Researcher: The target is the PolC-type DNA polymerase III from Streptococcaceae, possibly a single domain of it: MSTNQRPFKGQSLVAKLGNYTVVDIETTGMDGKQAKIIEISAIRVRDSQIVADFSMLINPHQRLTPFIKNLTGITDQMLASAPELPQVLLDFYAFLGDDVIIGHNVHFDVNALYDNLLEVHGLQLTNDMVDTLRLSRRFLDLPHHRLDDLTACFNLIGRHKHRALNDCRLTHAVYQKLCQFL

The starting minibinder is: MYHDPEFLEEAKETARGLSREDLAELRAEVEEARDPNRNSDERAYRFFAELLEYIEELLREFERQ

Predicted starting complex, target first:
Amino acid sequence: MSTNQRPFKGQSLVAKLGNYTVVDIETTGMDGKQAKIIEISAIRVRDSQIVADFSMLINPHQRLTPFIKNLTGITDQMLASAPELPQVLLDFYAFLGDDVIIGHNVHFDVNALYDNLLEVHGLQLTNDMVDTLRLSRRFLDLPHHRLDDLTACFNLIGRHKHRALNDCRLTHAVYQKLCQFL
Amino acid sequence: MYHDPEFLEEAKETARGLSREDLAELRAEVEEARDPNRNSDERAYRFFAELLEYIEELLREFERQ
């Protein structure tokens, strides 16, 4: 049977923008069919300036594996009192609006958000996106193109393990540097 | 996609930090995710196959102790 076909999913752009929303999510696992979203973070950018942020944990109603705890720094205690997916998705959808979505390897985040918004609320995520991983591969000759590699390349602060909101801020800074090649 | 090669190295680094027992749990999880009858995506299959091989090497190292 065919894999996920996402009708009306937005396009990946190569574009220099001043207005956008940077998004980063965390999940319970690496298998997209089984994984649940446990954190959604975003920053809204206008005229190339951060003007708002969004950061919400989501109770997955399951324990995290040690692998995911180590990968994300998120604990079961943090999630135990977190709100439920349906409400956080609506709040995020309202925060995002019609903005172009920016992220590092952003198709992962967009696919997860697309599938959950559709399944839980019947809402379609149609926003276009810019992937800093795609831009990095196009413009930079680096052995690796992880967010940490880009922050090191551009001498940006706050360049290691962080919660999703800090990764949004780093991705914004990285995008600003990559825009110099556009 | 989590299955991009750039995230394979982060997954390996994270796996190196696990105890033997936690690594065995991860192995089972990755083996299920690799299953070609469940996942026909070639990039996902290769990602999980490479990660599984790495986990098995880490477990062999524990067995030599």
């Amino acid at each position: 049977m065919s894999t996920n076909q996402r009708p009306f999913k937005g396009q990946s752009l190569v574009a220099k923008l001043g207005n956008y929303t940077v998004v980063d999510i965390e999940t319970t696992g690496m298998d997209g069919k089984q994984a649940k979203i446990i954190e959604i973070s975003a920053i809204r950018v206008r005229d190339s300036q951060i003007v708002a942020d969004f950061s919400m944990l989501i109770n997955p109603h399951q324990r995290l594996t040690p692998f995911i705890k180590n990968l994300t720094g998120i604990t079961d205690q943090m999630l135990a009192s977190a709100p439920e997916l349906p409400q956080v998705l609506l709040d995020f959808y309202a925060f995002l609006g019609d903005d172009v979505i920016i992220g590092h390897n952003v198709h992962f985040d967009v696919n997860a958000l697309y599938d959950n918004l559709l399944e839980v609320h019947g809402l379609q995520l149609t926003n276009d996106m810019v992937d800093t991983l795609r831009l990095s591969r196009r413009f930079l000759d680096l052995p690796h193109h992880r967010l940490d590699d880009l922050t090191a390349c551009f001498n940006l602060i706050g360049r290691h393990k962080h919660r999703a909101l800090n990764d949004c801020r780093l991705t914004h800074a990285v995008y600003q540097k990559l825009c110099q090649f556009l | 996609m989590y299955h991009d090669p750039e995230f394979l190295e982060e997954a390996k680094e994270t796996a190196r930090g696990l105890s033997r027992e936690d690594l065995a749990e991860l192995r089972a999880e990755v083996e299920e995710a690799r299953d070609p009858n469940r996942n026909s995506d070639e990039r996902a299959y290769r990602f999980f196959a490479e990660l599984l091989e790495y986990i098995e090497e880490l477990l062999r190292e524990f067995e030599r102790q």

Modeller: Every structure and binding effect here is inferred by computation, not observed.

Researcher: The first design swaps the binder's asparagine 39 to tyrosine and phenylalanine 48 to leucine. Asn39 grazes target Asp31, and Phe48 rests on target Met30. Does binding drop?

Modeller: Yes, it is predicted to drop sharply. Tyr39 finds no lasting partner, while Leu48 and the binder's Leu51 slip from Met30. Thinner cover over that greasy side chain may contribute, but either swap could be responsible.

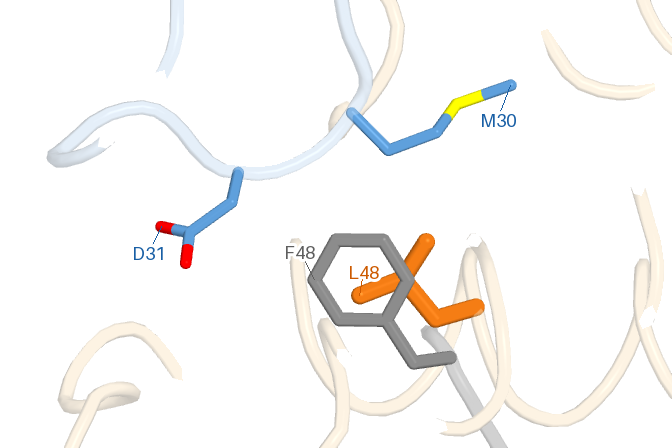
Phenylalanine 48 to leucine near Met30 and Asp31, with the old side chain gray, the new one orange and target residues blue. In every panel, a dashed line is a polar contact in that particular model; the description keeps to bonds found in a majority of the models.

Researcher: Rate glutamate 6 to tyrosine with glutamate 29 to tryptophan. Glu6 pairs with target Arg137, lies against His144 and hydrogen-bonds to the His145 backbone; Glu29 skims target Thr65.

Modeller: Very harmful, most likely. No reliable bound arrangement emerges. Tyrosine cannot form that salt bridge, a plausible cause, though the bulky tryptophan may also interfere.

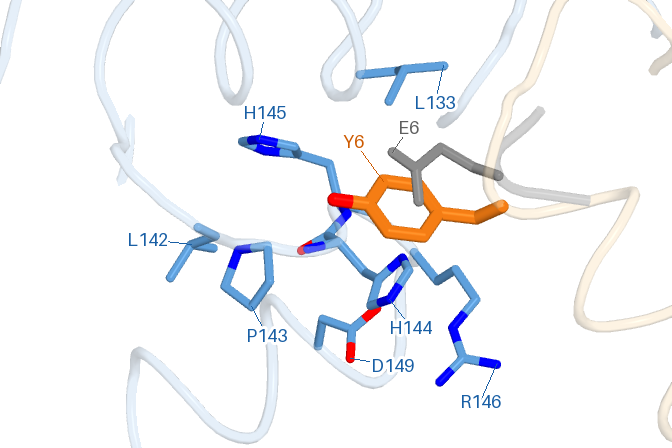
Glutamate 6 to tyrosine, overlaid on the earlier pose, near target Arg137's neighbour Leu133, His144, His145 and Arg146.

Researcher: Next come aspartate 4 to threonine and alanine 33 to leucine. Asp4 forms a salt bridge with target Arg137, and Ala33 just reaches target Asp31. Tighter or looser than the running best?

Modeller: Tighter, by prediction, so both swaps carry forward. Thr4 gives up the bridge, but Leu33 lies against target Met30 and Asp31, and the binder's Glu6 gains target Leu133 and Arg146 while moving away from Asp149's like charge. Added packing or a better-seated Glu6 could explain it.

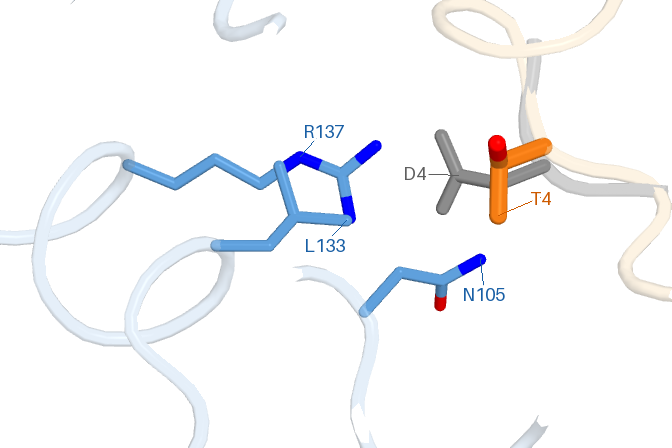
Aspartate 4 to threonine, with target Asn105, Leu133 and Arg137.

Researcher: What happens with glutamate 9 to glutamine and glutamate 29 to aspartate? Glu9 leans on target His144, and Glu29 skims target Thr65.

Modeller: Binding likely stays put, and neither is kept. Both contacts persist, suggesting that these mild changes at the rim disturb little.

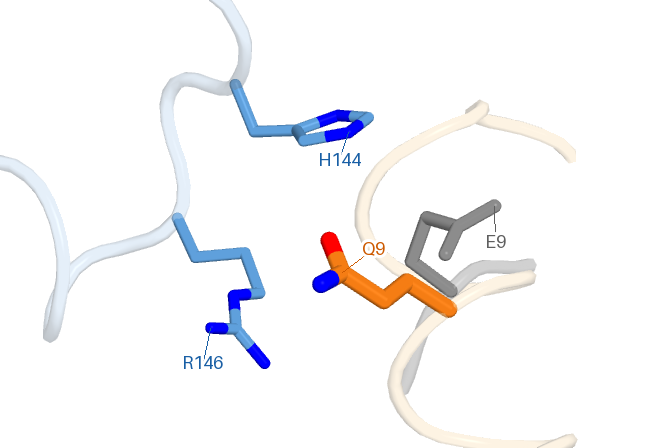
Glutamate 9 to glutamine, with target His144 and Arg146.

Researcher: Would skipping glutamate 25 to glycine with phenylalanine 48 to methionine mean missing a better binder? Glu25 brushes target Pro66, and Phe48 rests on target Met30.

Modeller: No, predicted binding is about the same. Gly25 loses touch and Met48 only grazes Met30. Leucine lost that packing too, so this alone probably doesn't explain the first design's fall.

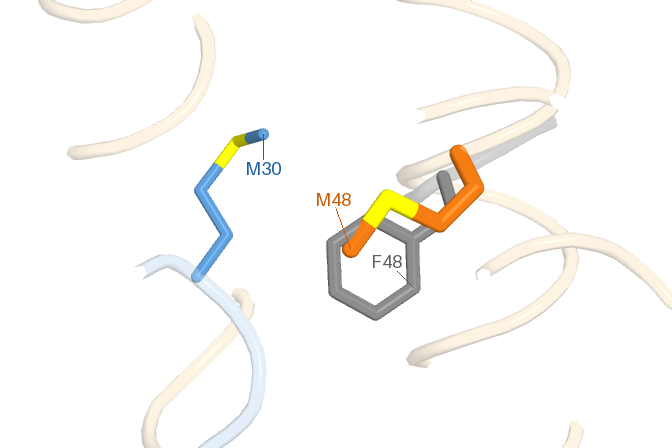
Phenylalanine 48 to methionine, beside target Met30.

Researcher: Gain, loss or no change from glutamate 13 to arginine and leucine 18 to glutamate? Glu13 pairs with target Arg146; Leu18 covers target Pro66, Phe67 and Asn70.

Modeller: A large predicted loss, with no convincing complex. Arg13 would face another positive charge, and Glu18 would put an acid on a hydrophobic patch. Either could be enough.

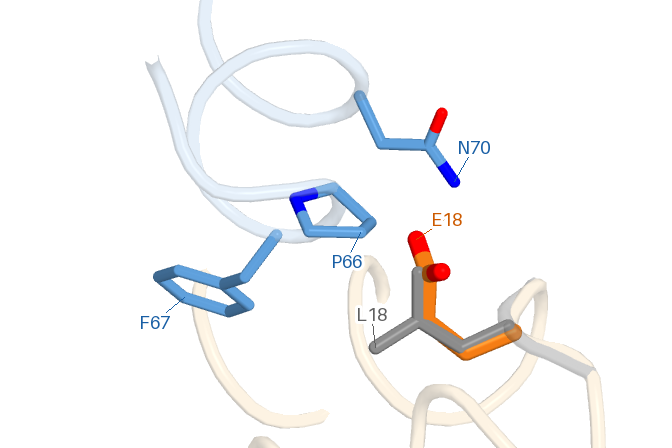
Leucine 18 to glutamate, overlaid on the earlier pose, with target Pro66, Phe67 and Asn70.

Researcher: Judge glycine 17 to lysine with proline 36 to arginine. Gly17 grazes target Asn70, and Pro36 has no regular partner. Does binding drop?

Modeller: No, it is predicted to climb, and this becomes the running best. Arg36 forms a salt bridge with target Asp31, while Lys17 still only grazes Asn70. The charge pair may help, and replacing glycine and proline may also steady the binder's helices.

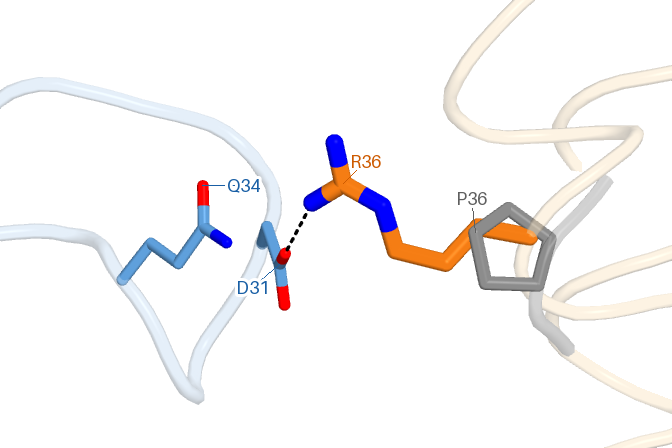
Proline 36 to arginine, with target Asp31 and Gln34.

Researcher: Rate leucine 26 to arginine with leucine 33 to tyrosine. Leu26, in the second helix, sits on target Phe67, and Leu33 on target Asp31.

Modeller: Strongly harmful, most likely. The binder has no dependable placement. Burying a charge against Phe67 could be costly, although tyrosine might also crowd Asp31.

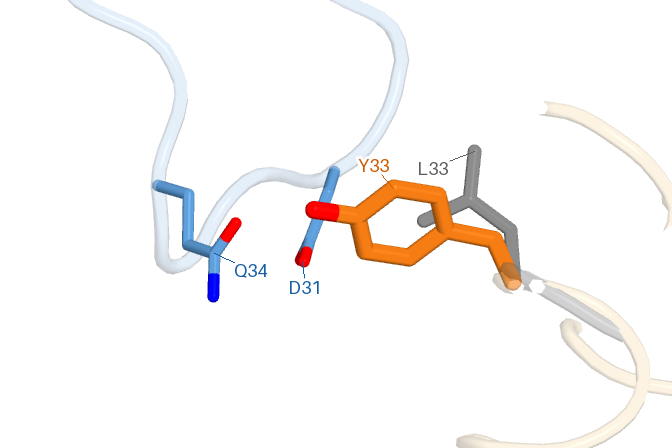
Leucine 33 to tyrosine, overlaid on the earlier pose, with target Asp31 and Gln34.

Researcher: Now methionine 1 to glutamate and leucine 33 to serine. Met1 brushes target Asn105 and His107; Leu33 lies on target Asp31. Tighter or looser?

Modeller: Neither; it is expected to bind about as well, so the running best stands. Glu1 stays peripheral, while Ser33 and the binder's Asn37 hydrogen-bond to Asp31. Polar contacts can apparently stand in for leucine's bulk here.

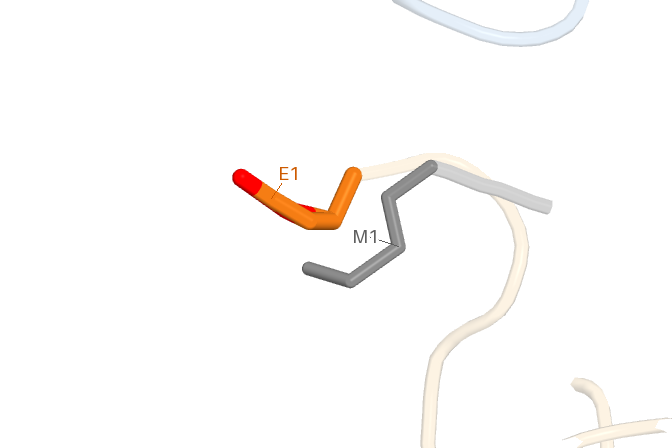
Methionine 1 to glutamate, with no target residue near enough to draw.

Researcher: What happens with proline 5 to arginine and threonine 14 to serine? Pro5 skims target Arg137, and Thr14 nestles among target Phe67, Asn70 and Leu71.

Modeller: Binding likely falls steeply. Arg5 brings positive charge close to Arg137. Ser14 hydrogen-bonds to the target backbone but loses Asn70, and the binder's Glu10 leaves Leu71. Repulsion and the missing methyl group may outweigh the new bonding.

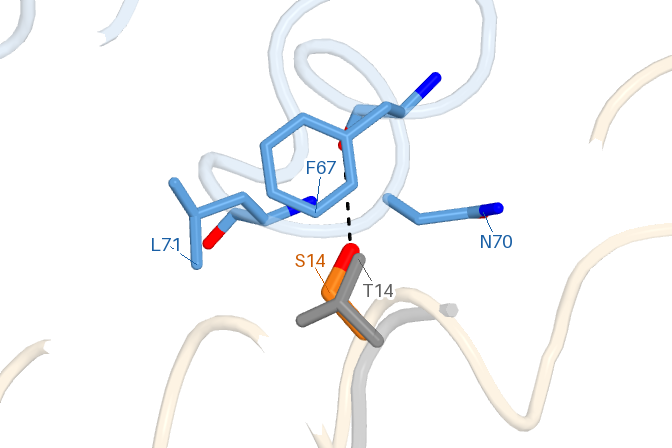
Threonine 14 to serine, with target Phe67, Asn70 and Leu71.

Researcher: I'm tempted to drop valine 30 to alanine with phenylalanine 47 to tryptophan. Both old residues only brush target Met30. Would I miss a better binder?

Modeller: No, modelled binding is about level. Trp47 settles onto Met30, but the binder's Phe7 and Leu51 leave it, and Arg36 loses its salt bridge. It looks like an even trade, and suggests that the bridge is not essential.

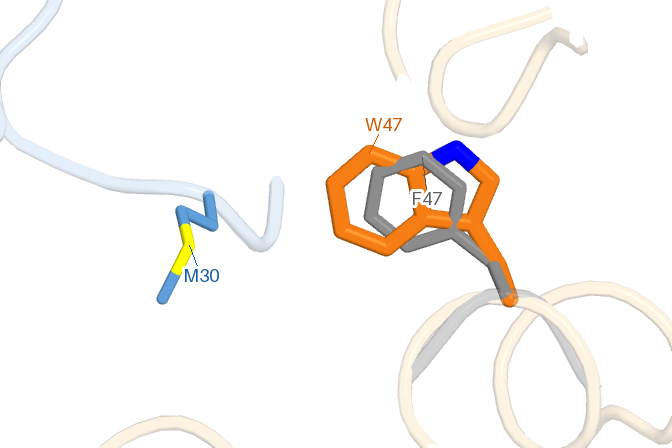
Phenylalanine 47 to tryptophan, beside target Met30.

Researcher: Gain, loss or no change from alanine 11 to valine and leucine 26 to threonine? Both old residues press on target Phe67.

Modeller: A predicted loss. Both replacements still touch Phe67, but the binder's Phe7 leaves target Met30 and Leu71, and Leu18 leaves target Pro66. These beta-branched side chains may shift how the helices sit.

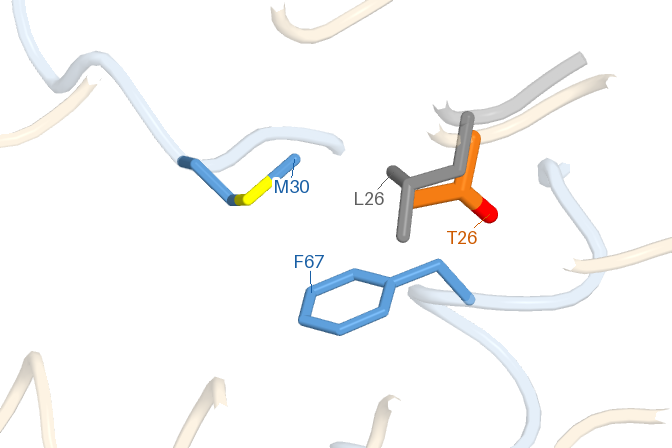
Leucine 26 to threonine, with target Met30 and Phe67.

Researcher: Judge glutamate 9 to asparagine with alanine 15 to aspartate. Glu9 now skims target Arg146, and Ala15 skims target Phe67. Does binding drop?

Modeller: Yes, heavily, in the prediction, and no credible complex forms. Such faint contacts explain little. Since glutamine was tolerated at 9, the likelier cause is an acid beside Phe67, though asparagine could also weaken the helix.

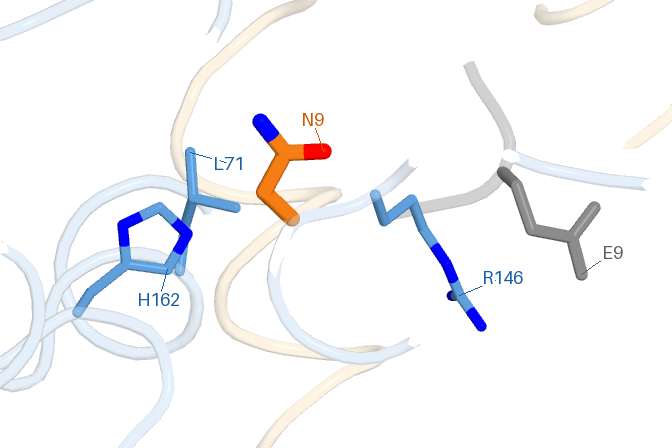
Glutamate 9 to asparagine, overlaid on the earlier pose, with target Leu71, Arg146 and His162.

Researcher: Rate tyrosine 2 to lysine with glutamate 6 to tyrosine. Tyr2 lies on target Phe108 and Asn111. Glu6 bonds to target Arg137 and His145 and touches Leu133 and Arg146.

Modeller: Harmful, most likely. Neither replacement holds a lasting contact. The binder loses an aromatic pairing and a salt bridge together, and their shares can't be separated.

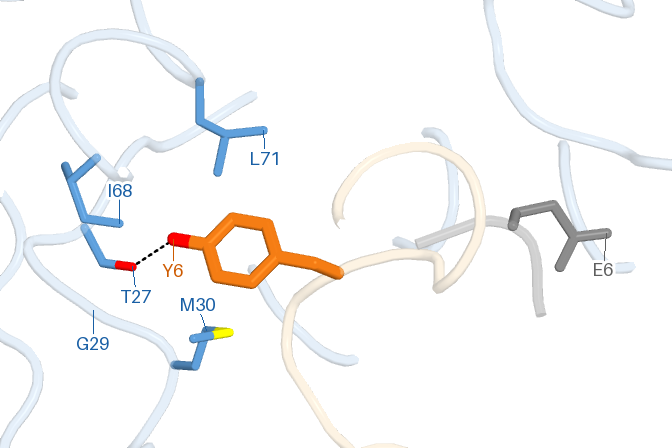
Glutamate 6 to tyrosine, with the old binder overlaid on the new pose, near target Met30, Ile68 and Leu71.

Researcher: Take phenylalanine 7 to tryptophan and leucine 26 to tryptophan. Phe7 spans target Met30 and Leu71, and Leu26 sits on target Phe67. Tighter or looser?

Modeller: Much looser, by prediction. Trp7 trades Leu71 for target Phe108, and Trp26 keeps Phe67, but the binder's Leu51 leaves Met30 and the Arg36 bridge breaks. The larger rings probably overfill a snug interface.

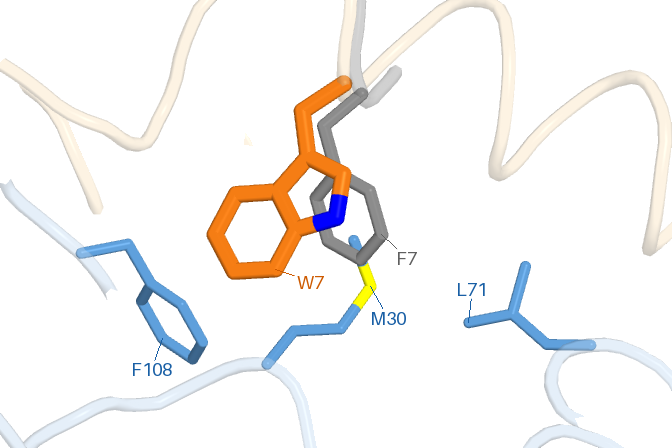
Phenylalanine 7 to tryptophan, with target Met30, Leu71 and Phe108.

Researcher: What happens with tyrosine 2 to methionine and glutamate 6 to threonine? Again, Tyr2 rests on target Phe108 and Asn111, and Glu6 grips target Arg137 and His145.

Modeller: Binding likely goes down. Met2 keeps Phe108 and adds target Met30, but Thr6 touches only target Arg146. Threonine is short and uncharged, so the lost polar bonds are a reasonable suspect.

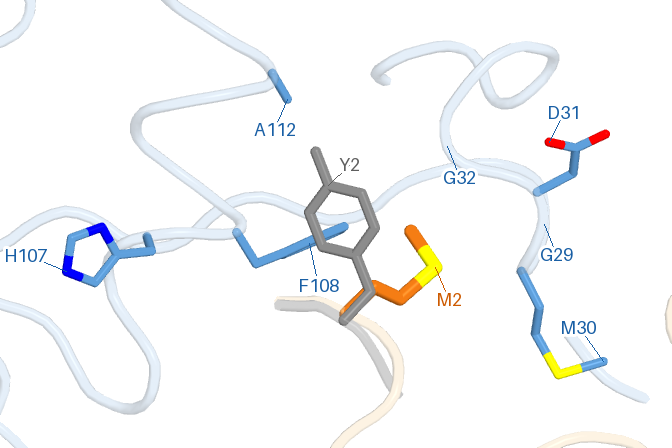
Tyrosine 2 to methionine, with target Met30, His107 and Phe108.

Researcher: Would leaving out alanine 11 to methionine with leucine 26 to aspartate cost me a better binder? Both old residues lie against target Phe67.

Modeller: No, drop it; predicted binding declines steeply. Met11 reaches target Met30 and Asp26 hydrogen-bonds to the Phe67 backbone, but the binder's Leu33 and Arg36 let go of target Asp31. A buried acid and extra bulk at 11 could both spoil the fit.

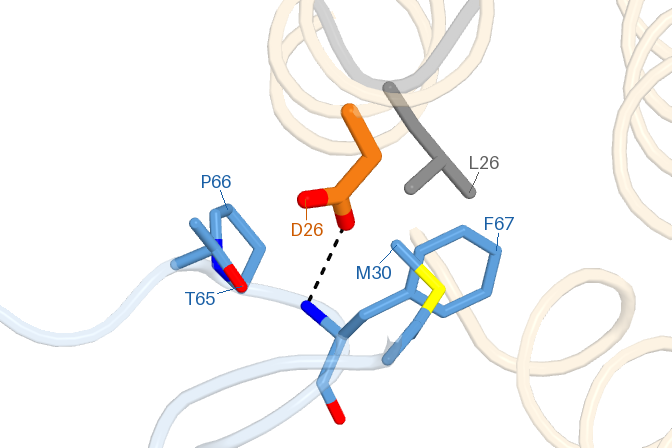
Leucine 26 to aspartate, with target Met30, Thr65, Pro66 and Phe67.

Researcher: Gain, loss or no change from aspartate 22 to glutamate and phenylalanine 47 to tyrosine? Asp22 leans on target Pro66, and Phe47 brushes target Met30.

Modeller: A computed loss. Glu22 keeps Pro66, but Tyr47 has no stable contact, and the binder's Phe7 and Leu51 leave Met30. The hydroxyl may unsettle that hydrophobic cluster, though the contacts don't establish a cause.

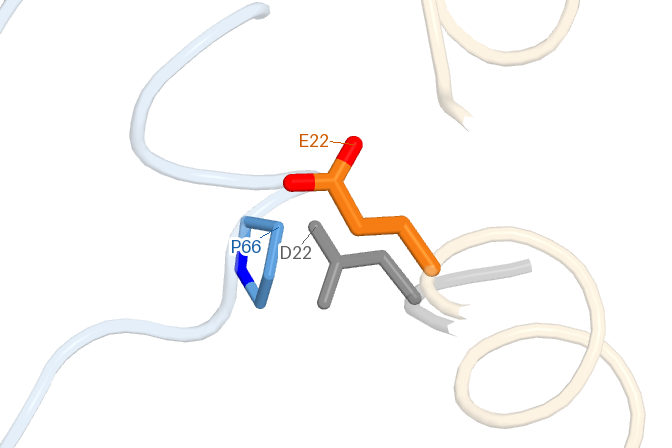
Aspartate 22 to glutamate, beside target Pro66.

Researcher: Which design is best overall?

Modeller: The one carrying aspartate 4 to threonine, glycine 17 to lysine, alanine 33 to leucine and proline 36 to arginine. It is predicted to bind better than the start, with a confidently modelled interface.

Its sequence is: MYHTPEFLEEAKETARKLSREDLAELRAEVEELRDRNRNSDERAYRFFAELLEYIEELLREFERQ

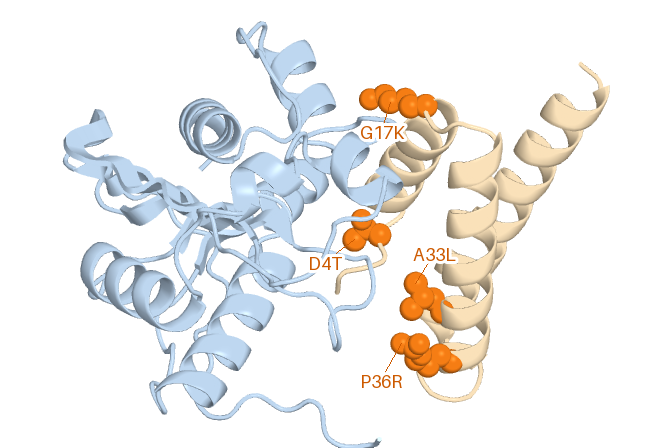
The final complex, with the target pale blue, the binder pale orange and the changed side chains as orange spheres.

Researcher: What does this target want from a binder?

Modeller: The predictions favor close hydrophobic packing with matched charges around it, though paired swaps leave each residue's share uncertain. On the target's Pro66, Phe67 and Leu71 patch, they favor the binder's small Ala11, methyl-bearing Thr14 and aliphatic Leu18 and Leu26. Target Met30 takes nonpolar cover from Phe7, Phe48 and Leu51, and target Phe108 suits the aromatic Tyr2.

Acids at binder positions 6 and 13 complement target Arg137 and Arg146. Near target Asp31, arginine suits position 36, and leucine or serine fits at 33. The predictions disfavor removing Glu6, placing positive charge at 5 or 13, putting charges at 15, 18 or 26, and enlarging the residues at 7, 11 or 26.